# A minibinder for a TetR/AcrR family regulator

The target is a TetR/AcrR family transcriptional regulator from Pseudomonadota.

Target sequence: MGRSSQVKAQENRAKIVETACRLFRESGVENVSVAQVMAANAMTVGGFYKHFDSKDALVAEAFALAFDQSQQAWEQVYQRADAAAESRCAALVRQYLRNRATSNRCPLVAFAAPVVTGEVNEACAEAYVSGTEKLFETFVSEMTGADGSPPDAEDEDKARVLFAAMVGARLLAQAVGDAPWVKQMEAAVNKAASRPHRG

Starting binder sequence: GLSPEELKKAREKALAEFVKETEKYRDYVEKHGKKDPEKVAELRLKALEAADDWYDAEGKIKDIEPYLAILRALA

Here is the predicted structure of the unmutated complex.
Amino acid sequence: MGRSSQVKAQENRAKIVETACRLFRESGVENVSVAQVMAANAMTVGGFYKHFDSKDALVAEAFALAFDQSQQAWEQVYQRADAAAESRCAALVRQYLRNRATSNRCPLVAFAAPVVTGEVNEACAEAYVSGTEKLFETFVSEMTGADGSPPDAEDEDKARVLFAAMVGARLLAQAVGDAPWVKQMEAAVNKAASRPHRG
Amino acid sequence: GLSPEELKKAREKALAEFVKETEKYRDYVEKHGKKDPEKVAELRLKALEAADDWYDAEGKIKDIEPYLAILRALA
Repeated sequence: MGRSSQVKAQENRAKIVETACRLFRESGVENVSVAQVMAANAMTVGGFYKHFDSKDALVAEAFALAFDQSQQAWEQVYQRADAAAESRCAALVRQYLRNRATSNRCPLVAFAAPVVTGEVNEACAEAYVSGTEKLFETFVSEMTGADGSPPDAEDEDKARVLFAAMVGARLLAQAVGDAPWVKQMEAAVNKAASRPHRG
Repeated sequence: GLSPEELKKAREKALAEFVKETEKYRDYVEKHGKKDPEKVAELRLKALEAADDWYDAEGKIKDIEPYLAILRALA
């Protein structure tokens, strides 16, 4: 009885975080109310305050979930790259630039603005920073040298440039749309990622 | 969105494109070898992009590993 009620409460809490994560990625944190999140789950606003002290508490957990989901998705891309004998970093850049789903927008882009403007509290900013660092460090760690040899400092710097380039290209593609120069920019980033190491 | 028939046609088109781009890559490497690594990488990237389009058209339900293994065998 108490255990069954506790399991249901935890499942409801998880649904609220999952719904918030999706809606925040689709519409932006500033455009999604607690009421909208609760309504999407057929729950009352009063039910929200049984689980969370504030909207920002929900936002911090939704950020952490979005970055965890991205980390899991990126791991699948890295593993698929091995099956095709493709550089893990090249495969990730290619897949990252292909992600057009509004419900699965990259948290690096989707959540940057409210962190930069201070529209969300410190816990939310910490979730963004921690999630970003983890994605970045893993991406750089997946870079290989020529013919799969251990990477040197130049290879690692290439990974840093590619990470910045793919995030910037994704941001501009979302804001500008499918203009010819945007497509050319994305193609150039993919070409740079797929280019054999000089040497 | 798309009707079941339109989705089937999209899947068939995506598969045909993957086959076509894979054959371009293979034929190029067979005729010219890997002496121009940038051209080889370009053709391989096109085949990988077609494989992605096929995976997306299949709704990401199917295991794509056998299809990627074809590209690995040609690498």

All structures and binding outcomes described here are computational estimates, and none has been measured.

## A binder loop and the middle of helix 2

The first design changes K to E at position 60, in a loop of the binder, and the replacement is predicted to be deleterious. K60 has no consistent contact with the target, and the glutamate variant cannot be placed on the target reliably. The charge is reversed, but no lost contact explains the result. The starting sequence remains the best design so far.

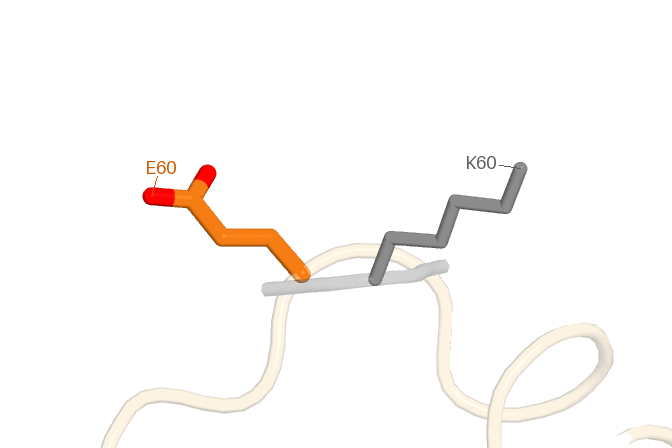
K to E at position 60, overlaid on the earlier pose, with the old side chain gray and the new one orange; target residues, blue in close-ups, are too distant to appear here. Here and below, any dashes link polar atoms that lie close in one sampled model; the text counts only contacts that most of the models share.

Changing D to Q at position 52, in binder helix 2, is computed to be unfavorable. D52 forms salt bridges with target R94 and R98 and a hydrogen bond to target Q95, whereas Q52 leaves the binding mode uncertain. Glutamine can still make hydrogen bonds, but it is longer and uncharged, so the likely loss is the attraction between a carboxylate and the arginines. D52 stays.

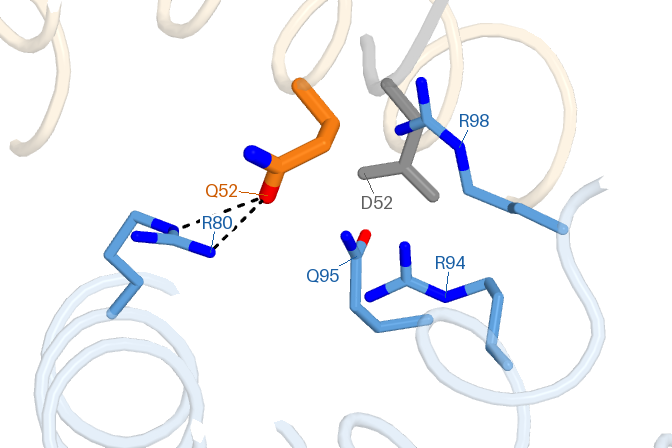
D to Q at position 52, with target R80, R94, Q95 and R98.

With L to E at position 48, one turn earlier on the helix, computed binding goes down. L48 rests against target E86 and R94, and no dependable complex emerges once it is replaced. A glutamate might pair with R94, but it would also bring negative charge close to E86 and offer less nonpolar surface. The leucine is retained.

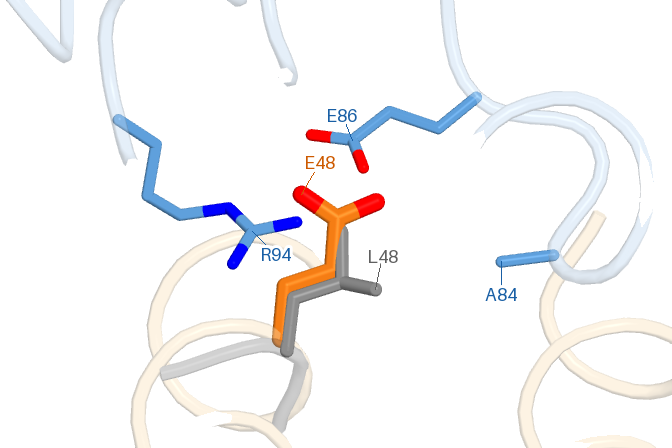
L to E at position 48, overlaid on the earlier pose beside target A84, E86 and R94.

The next design combines L to A at position 48 with D to E at position 53, and is predicted to be deleterious. In the starting design, L48 lies against target E86 and R94 while D53 forms a salt bridge with target R98. The variant has no well-defined placement. Alanine removes most of the leucine's bulk, and glutamate holds the charge farther from the backbone. Either could be responsible, and neither is kept.

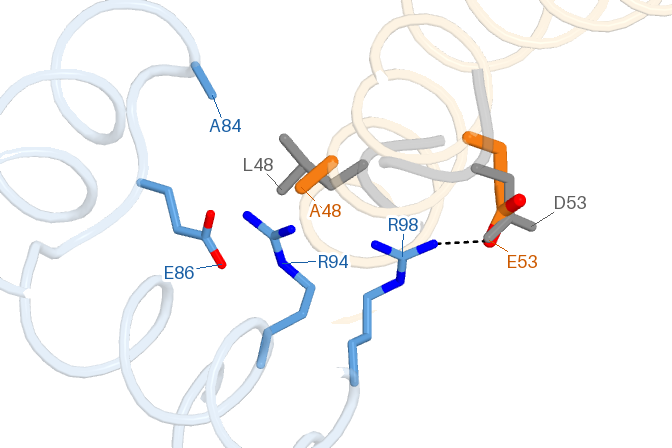
L to A at position 48 and D to E at position 53, with target A84, E86, R94 and R98.

Pairing L to E at position 48 with E to G at position 49 is computed to be unfavorable. Binder E49 only grazes target R94, R98 and N190, and the new contacts are too uncertain to interpret. Glycine tends to destabilize a helix, but E48 is already deleterious alone, so the effect of G49 is unresolved. Removing the neighboring acid does not rescue E48, and the starting design stands.

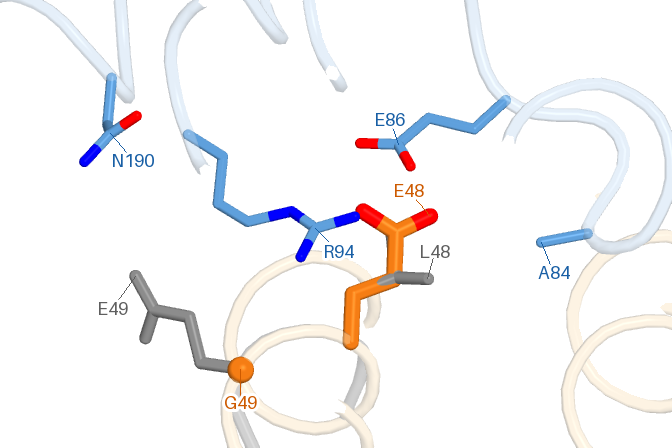
L to E at position 48 and E to G at position 49, overlaid on the earlier pose with target A84, E86, R94 and N190.

## Helix 1 and the contacts around target R80, A84 and R94

One design changes A to L at position 10, in helix 1, and Y to F at position 55, in helix 2. Computed binding goes up. Position 10 has no regular target contact in either form. Y55 only brushes target R80, whereas F55 settles against it, and a ring without the hydroxyl may better suit the arginine's nonpolar stem.

The binder also shifts. Its R44 gains a hydrogen bond to the backbone of target A85, and its L71 meets target R80. Binder E38 and L45 lose their contacts with target R195 and N190, respectively, and D52 loses its hydrogen bond to target Q95. Neither replacement can be credited alone, and both enter the best design so far.

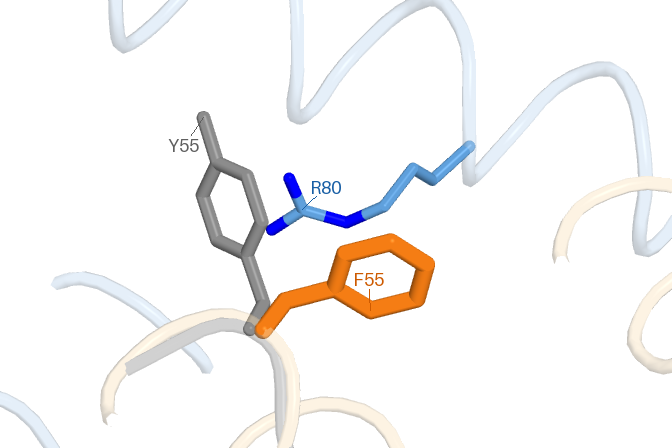
Y to F at position 55 beside target R80, with the old binder overlaid on the new pose.

On this new background, R to L at position 44 is predicted to be strongly deleterious. From helix 2, R44 makes hydrogen bonds to the backbone of target A84 and A85, where a helix gives way to a loop. With L44, the binder finds no convincing position. Backbone carbonyls at the end of a helix often lack partners, and leucine's inability to donate to them probably matters. R44 stays.

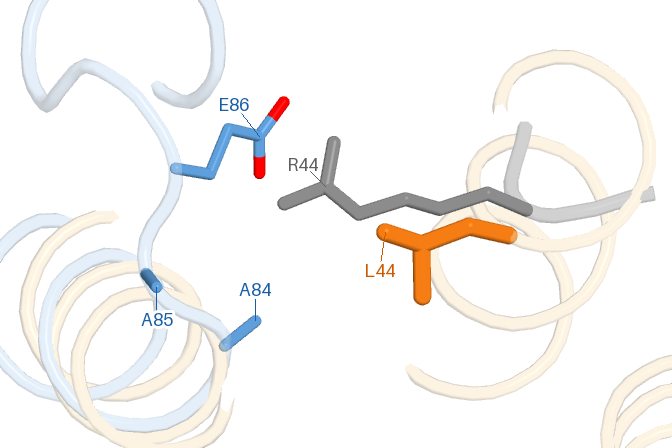
R to L at position 44, overlaid on the earlier pose with target A84, A85 and E86.

When D to Q at position 52 is made in the design carrying L10 and F55, computed binding goes down sharply. Here D52 forms a salt bridge with target R94 and lies against R98, while the Q52 complex cannot be modelled with confidence. The need for a short, charged side chain seems to survive the shift in pose, and aspartate is kept.

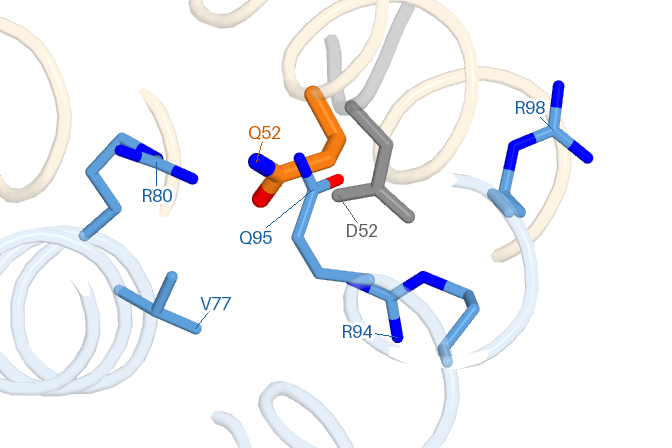
D to Q at position 52, overlaid on the earlier pose among target V77, R80, R94, Q95 and R98.

In binder helix 3, L to Y at position 68 is computed to be unfavorable. L68 contacts target Q79, R80 and A83. Y68 keeps R80 and A83 but loses Q79, so the larger side chain does not reach more of the target. A flat, rigid ring may fit this helical surface less well than leucine, which remains in place.

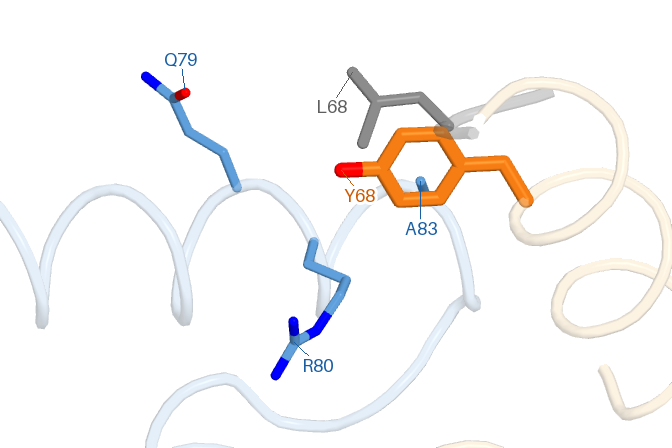
L to Y at position 68, with target Q79, R80 and A83.

## Helix 2 and positions away from the target

Replacing Y with L at position 25, in helix 1, is predicted to be strongly beneficial. Neither side chain makes a lasting contact with the target. Elsewhere, binder E49 gains a backbone hydrogen bond with target R98, and binder D52 loses its close packing against that arginine. These small changes do not readily explain so large an effect. Leucine favors helices and might improve the binder's own fold, but that is conjecture. L25 joins the best design so far.

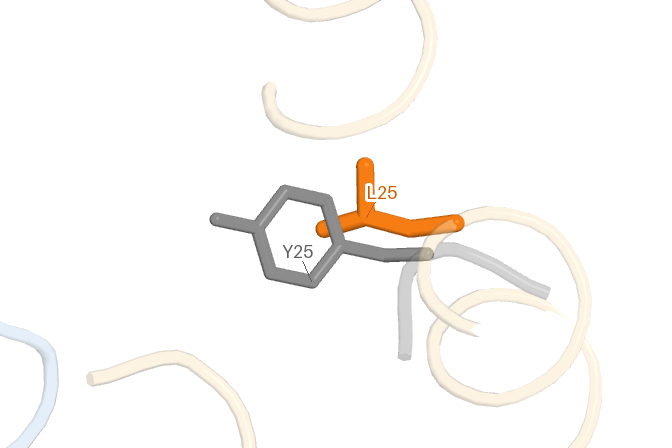
Y to L at position 25, with no target residue near enough to draw.

Computed binding goes down steeply with L to M at position 48 and D to N at position 52. Beforehand, L48 sits against target E86 and R94, and D52 has salt bridges to target R94 and R98 and a hydrogen bond to Q95. Afterward, no trustworthy arrangement is found. Asparagine is about the size of aspartate but neutral, so lost charge would fit both this result and those for glutamine, although methionine may contribute. Both replacements are dropped.

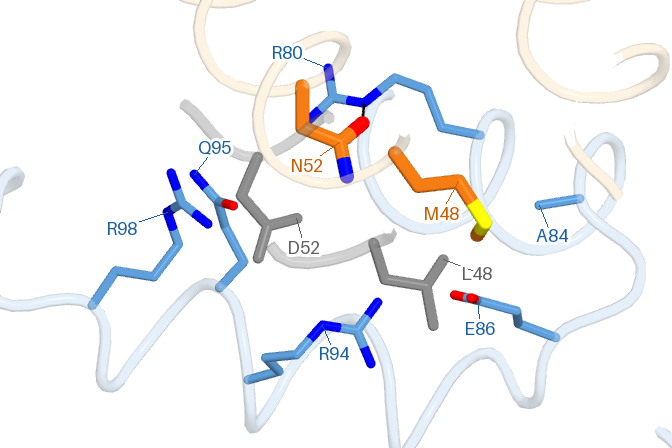
D to N at position 52 and L to M at position 48, with target E86, R94, Q95 and R98 among the residues shown.

The replacement of E to G at position 58, in the loop after helix 2, is computed to be favorable. Position 58 has no persistent target contact before or after. Nearby, however, binder D56 gains a hydrogen bond to target Q95 and a salt bridge with target R98, and D52 lies against R98 again. Binder E49 gives up its contacts with R98, and binder I64 leaves target Q76. Glycine's flexibility may let the end of the helix present its aspartates better. G58 is carried forward with L10, L25 and F55.

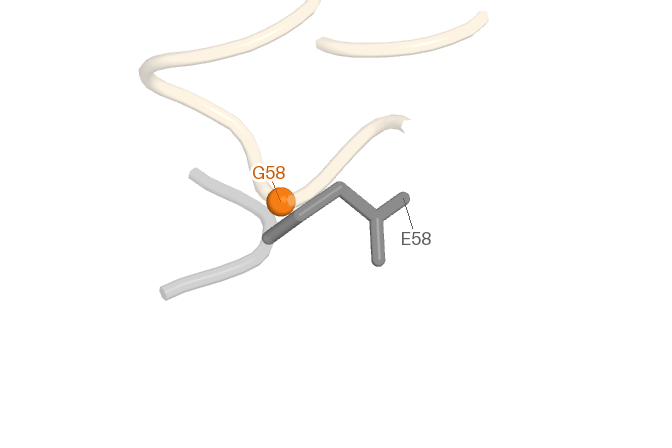
E to G at position 58, with no target residue within drawing range.

## Helices 2 and 3 along target R80 to E86

A design with L to F at position 48 and L to Y at position 68 is predicted to be strongly deleterious. F48 keeps the leucine's contact with target E86 and adds A84 and R94. Y68 keeps target A83 and A84 and adds R80, including a hydrogen bond to its backbone. Meanwhile, binder R72 loses contact with target A85. The rings may disturb the neighboring fit, though the contacts hardly account for the size of the drop. Added contacts need not improve predicted binding, and both leucines stay.

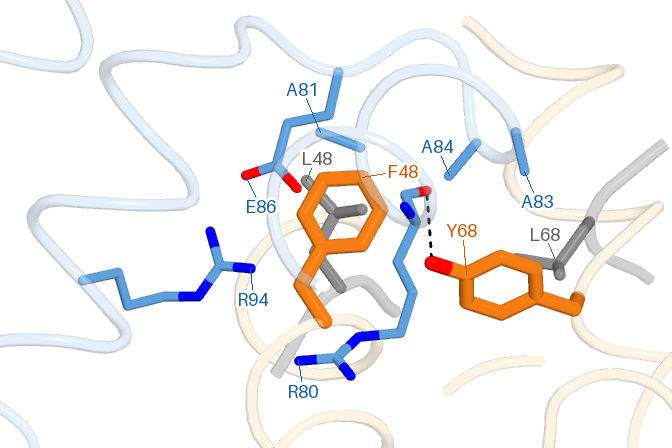
L to Y at position 68 and L to F at position 48, with target R80, A81, A83, A84, E86 and R94.

With R to M at position 44 and L to Q at position 45, computed binding goes down. M44 loses the arginine's hydrogen bonds to the backbone of target A84 and A85 and finds no stable contact in their place. Position 45 only skims target R94 as either residue. The missing donor is the likelier cause, as with leucine at position 44, but this pair does not isolate it. The best design so far is unchanged.

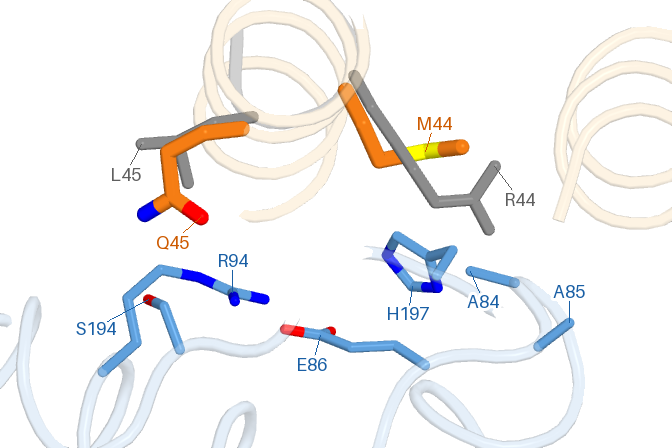
R to M at position 44 and L to Q at position 45, with target residues including A84, A85, E86 and R94.

Changing F to E at position 55 is computed to be highly unfavorable. F55 leans on target R80. E55 maintains that contact, adds a salt bridge to it and reaches target Q76. Binder A51 and D52 also engage R80, and binder G59 makes a backbone hydrogen bond with Q76, while L68 loses target A84. The contacts alone would suggest a gain. Exposed salt bridges compete with water, however, and may not repay the loss of an aromatic surface. F55 is retained.

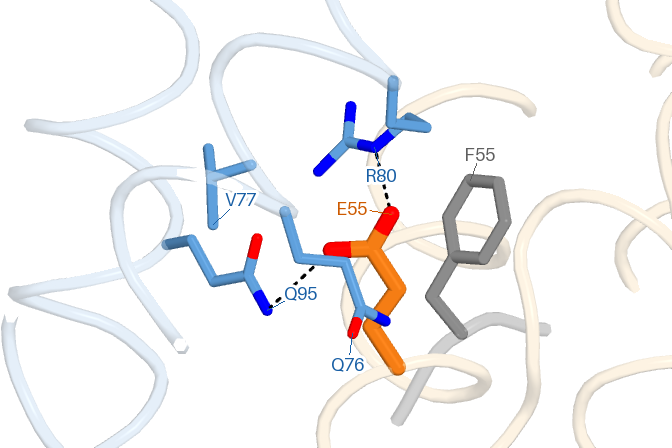
F to E at position 55, with target Q76, V77, R80 and Q95.

Together, R to I at position 44 and F to Q at position 55 are predicted to be strongly deleterious. They remove both the donor to the backbone of target A84 and A85 and the ring against target R80, and the binder's placement becomes unreliable. This agrees with the earlier losses of R44 and F55, although the share of each is unknown. Neither replacement is adopted.

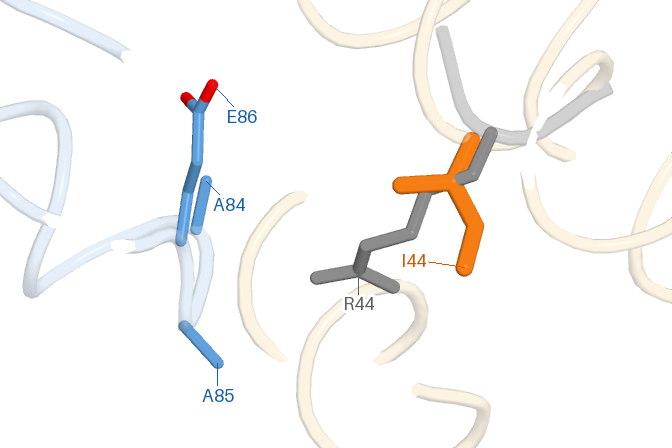
R to I at position 44, overlaid on the earlier pose near target A84, A85 and E86.

For R to L at position 72, in helix 3, computed binding goes down markedly. R72 makes a hydrogen bond to the backbone of target A83 and lies along A83, A84 and A85. L72 reaches only A85. Arginine appears to do double duty, covering the small alanines with its long chain while its tip binds the backbone. R72 stays.

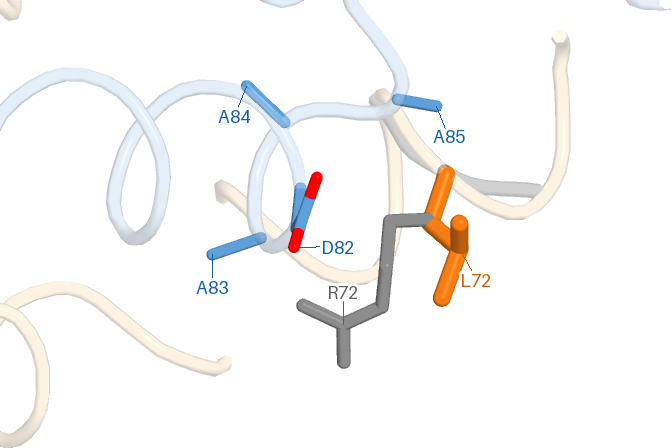
R to L at position 72, with target D82, A83, A84 and A85.

Combining L to F at position 71 with R to K at position 72 is computed to be highly unfavorable. Position 71 has only a glancing contact with target A84 either way. K72 still lies along target A83, A84 and A85 but lacks the backbone hydrogen bond. Binder R44 also loses its bond to A85, while L48 gains contact with target R94. Positive charge alone seems insufficient at position 72, although F71 may share responsibility. The pair is not kept.

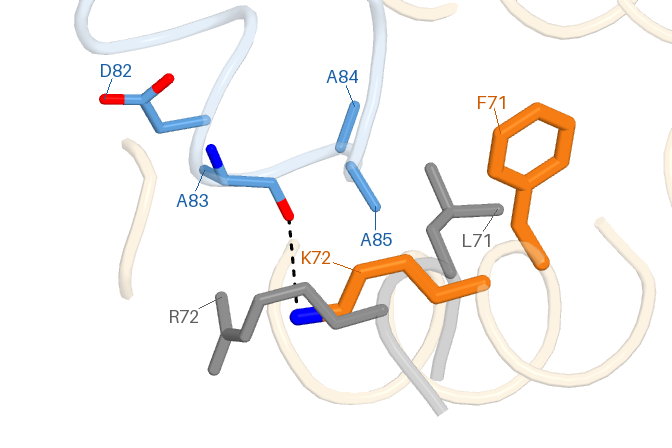
R to K at position 72 and L to F at position 71, with target D82, A83, A84 and A85.

## The interface as a whole

The best design overall carries A to L at position 10, Y to L at position 25, Y to F at position 55 and E to G at position 58. Its predicted binding is far better than that of the starting design, and its interface is modelled with confidence.

Final binder sequence: GLSPEELKKLREKALAEFVKETEKLRDYVEKHGKKDPEKVAELRLKALEAADDWFDAGGKIKDIEPYLAILRALA

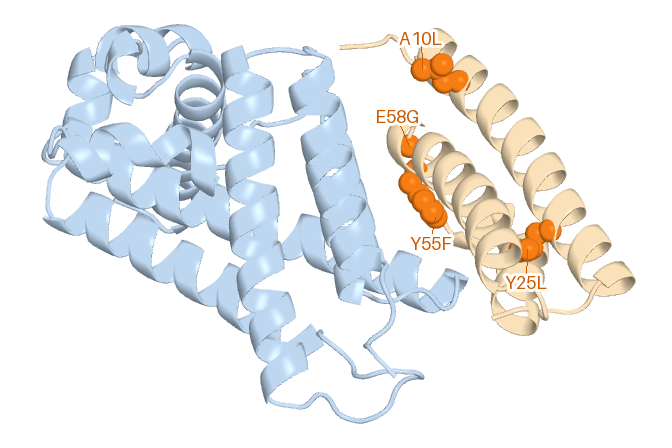
The final complex, with the target pale blue, the binder pale orange and the side chains that differ from the start as orange spheres.

The predictions favor acidic side chains opposite target R94, Q95 and R98, supplied by binder D52, D53 and D56. The evidence is strongest for D52, where every design with a neutral amide fares worse. They also favor arginines at binder positions 44 and 72, which donate hydrogen bonds to the target backbone from A83 to A85.

Around these polar contacts, the preferred side chains are nonpolar: L48 against target E86, F55 against target R80, and L68 against target A83 and A84. Binder I61 also contacts R80 and A83 but is untested. Away from the interface, L25 and G58 improve computed binding, presumably by indirect means.

For this target, the predictions argue against neutralizing D52, trading either arginine for a nonpolar residue, putting glutamate at position 48 or 55, or enlarging L68 to tyrosine. They favor a binder that offers carboxylates to the basic patch, arginines to the exposed backbone and closely fitting nonpolar side chains in between.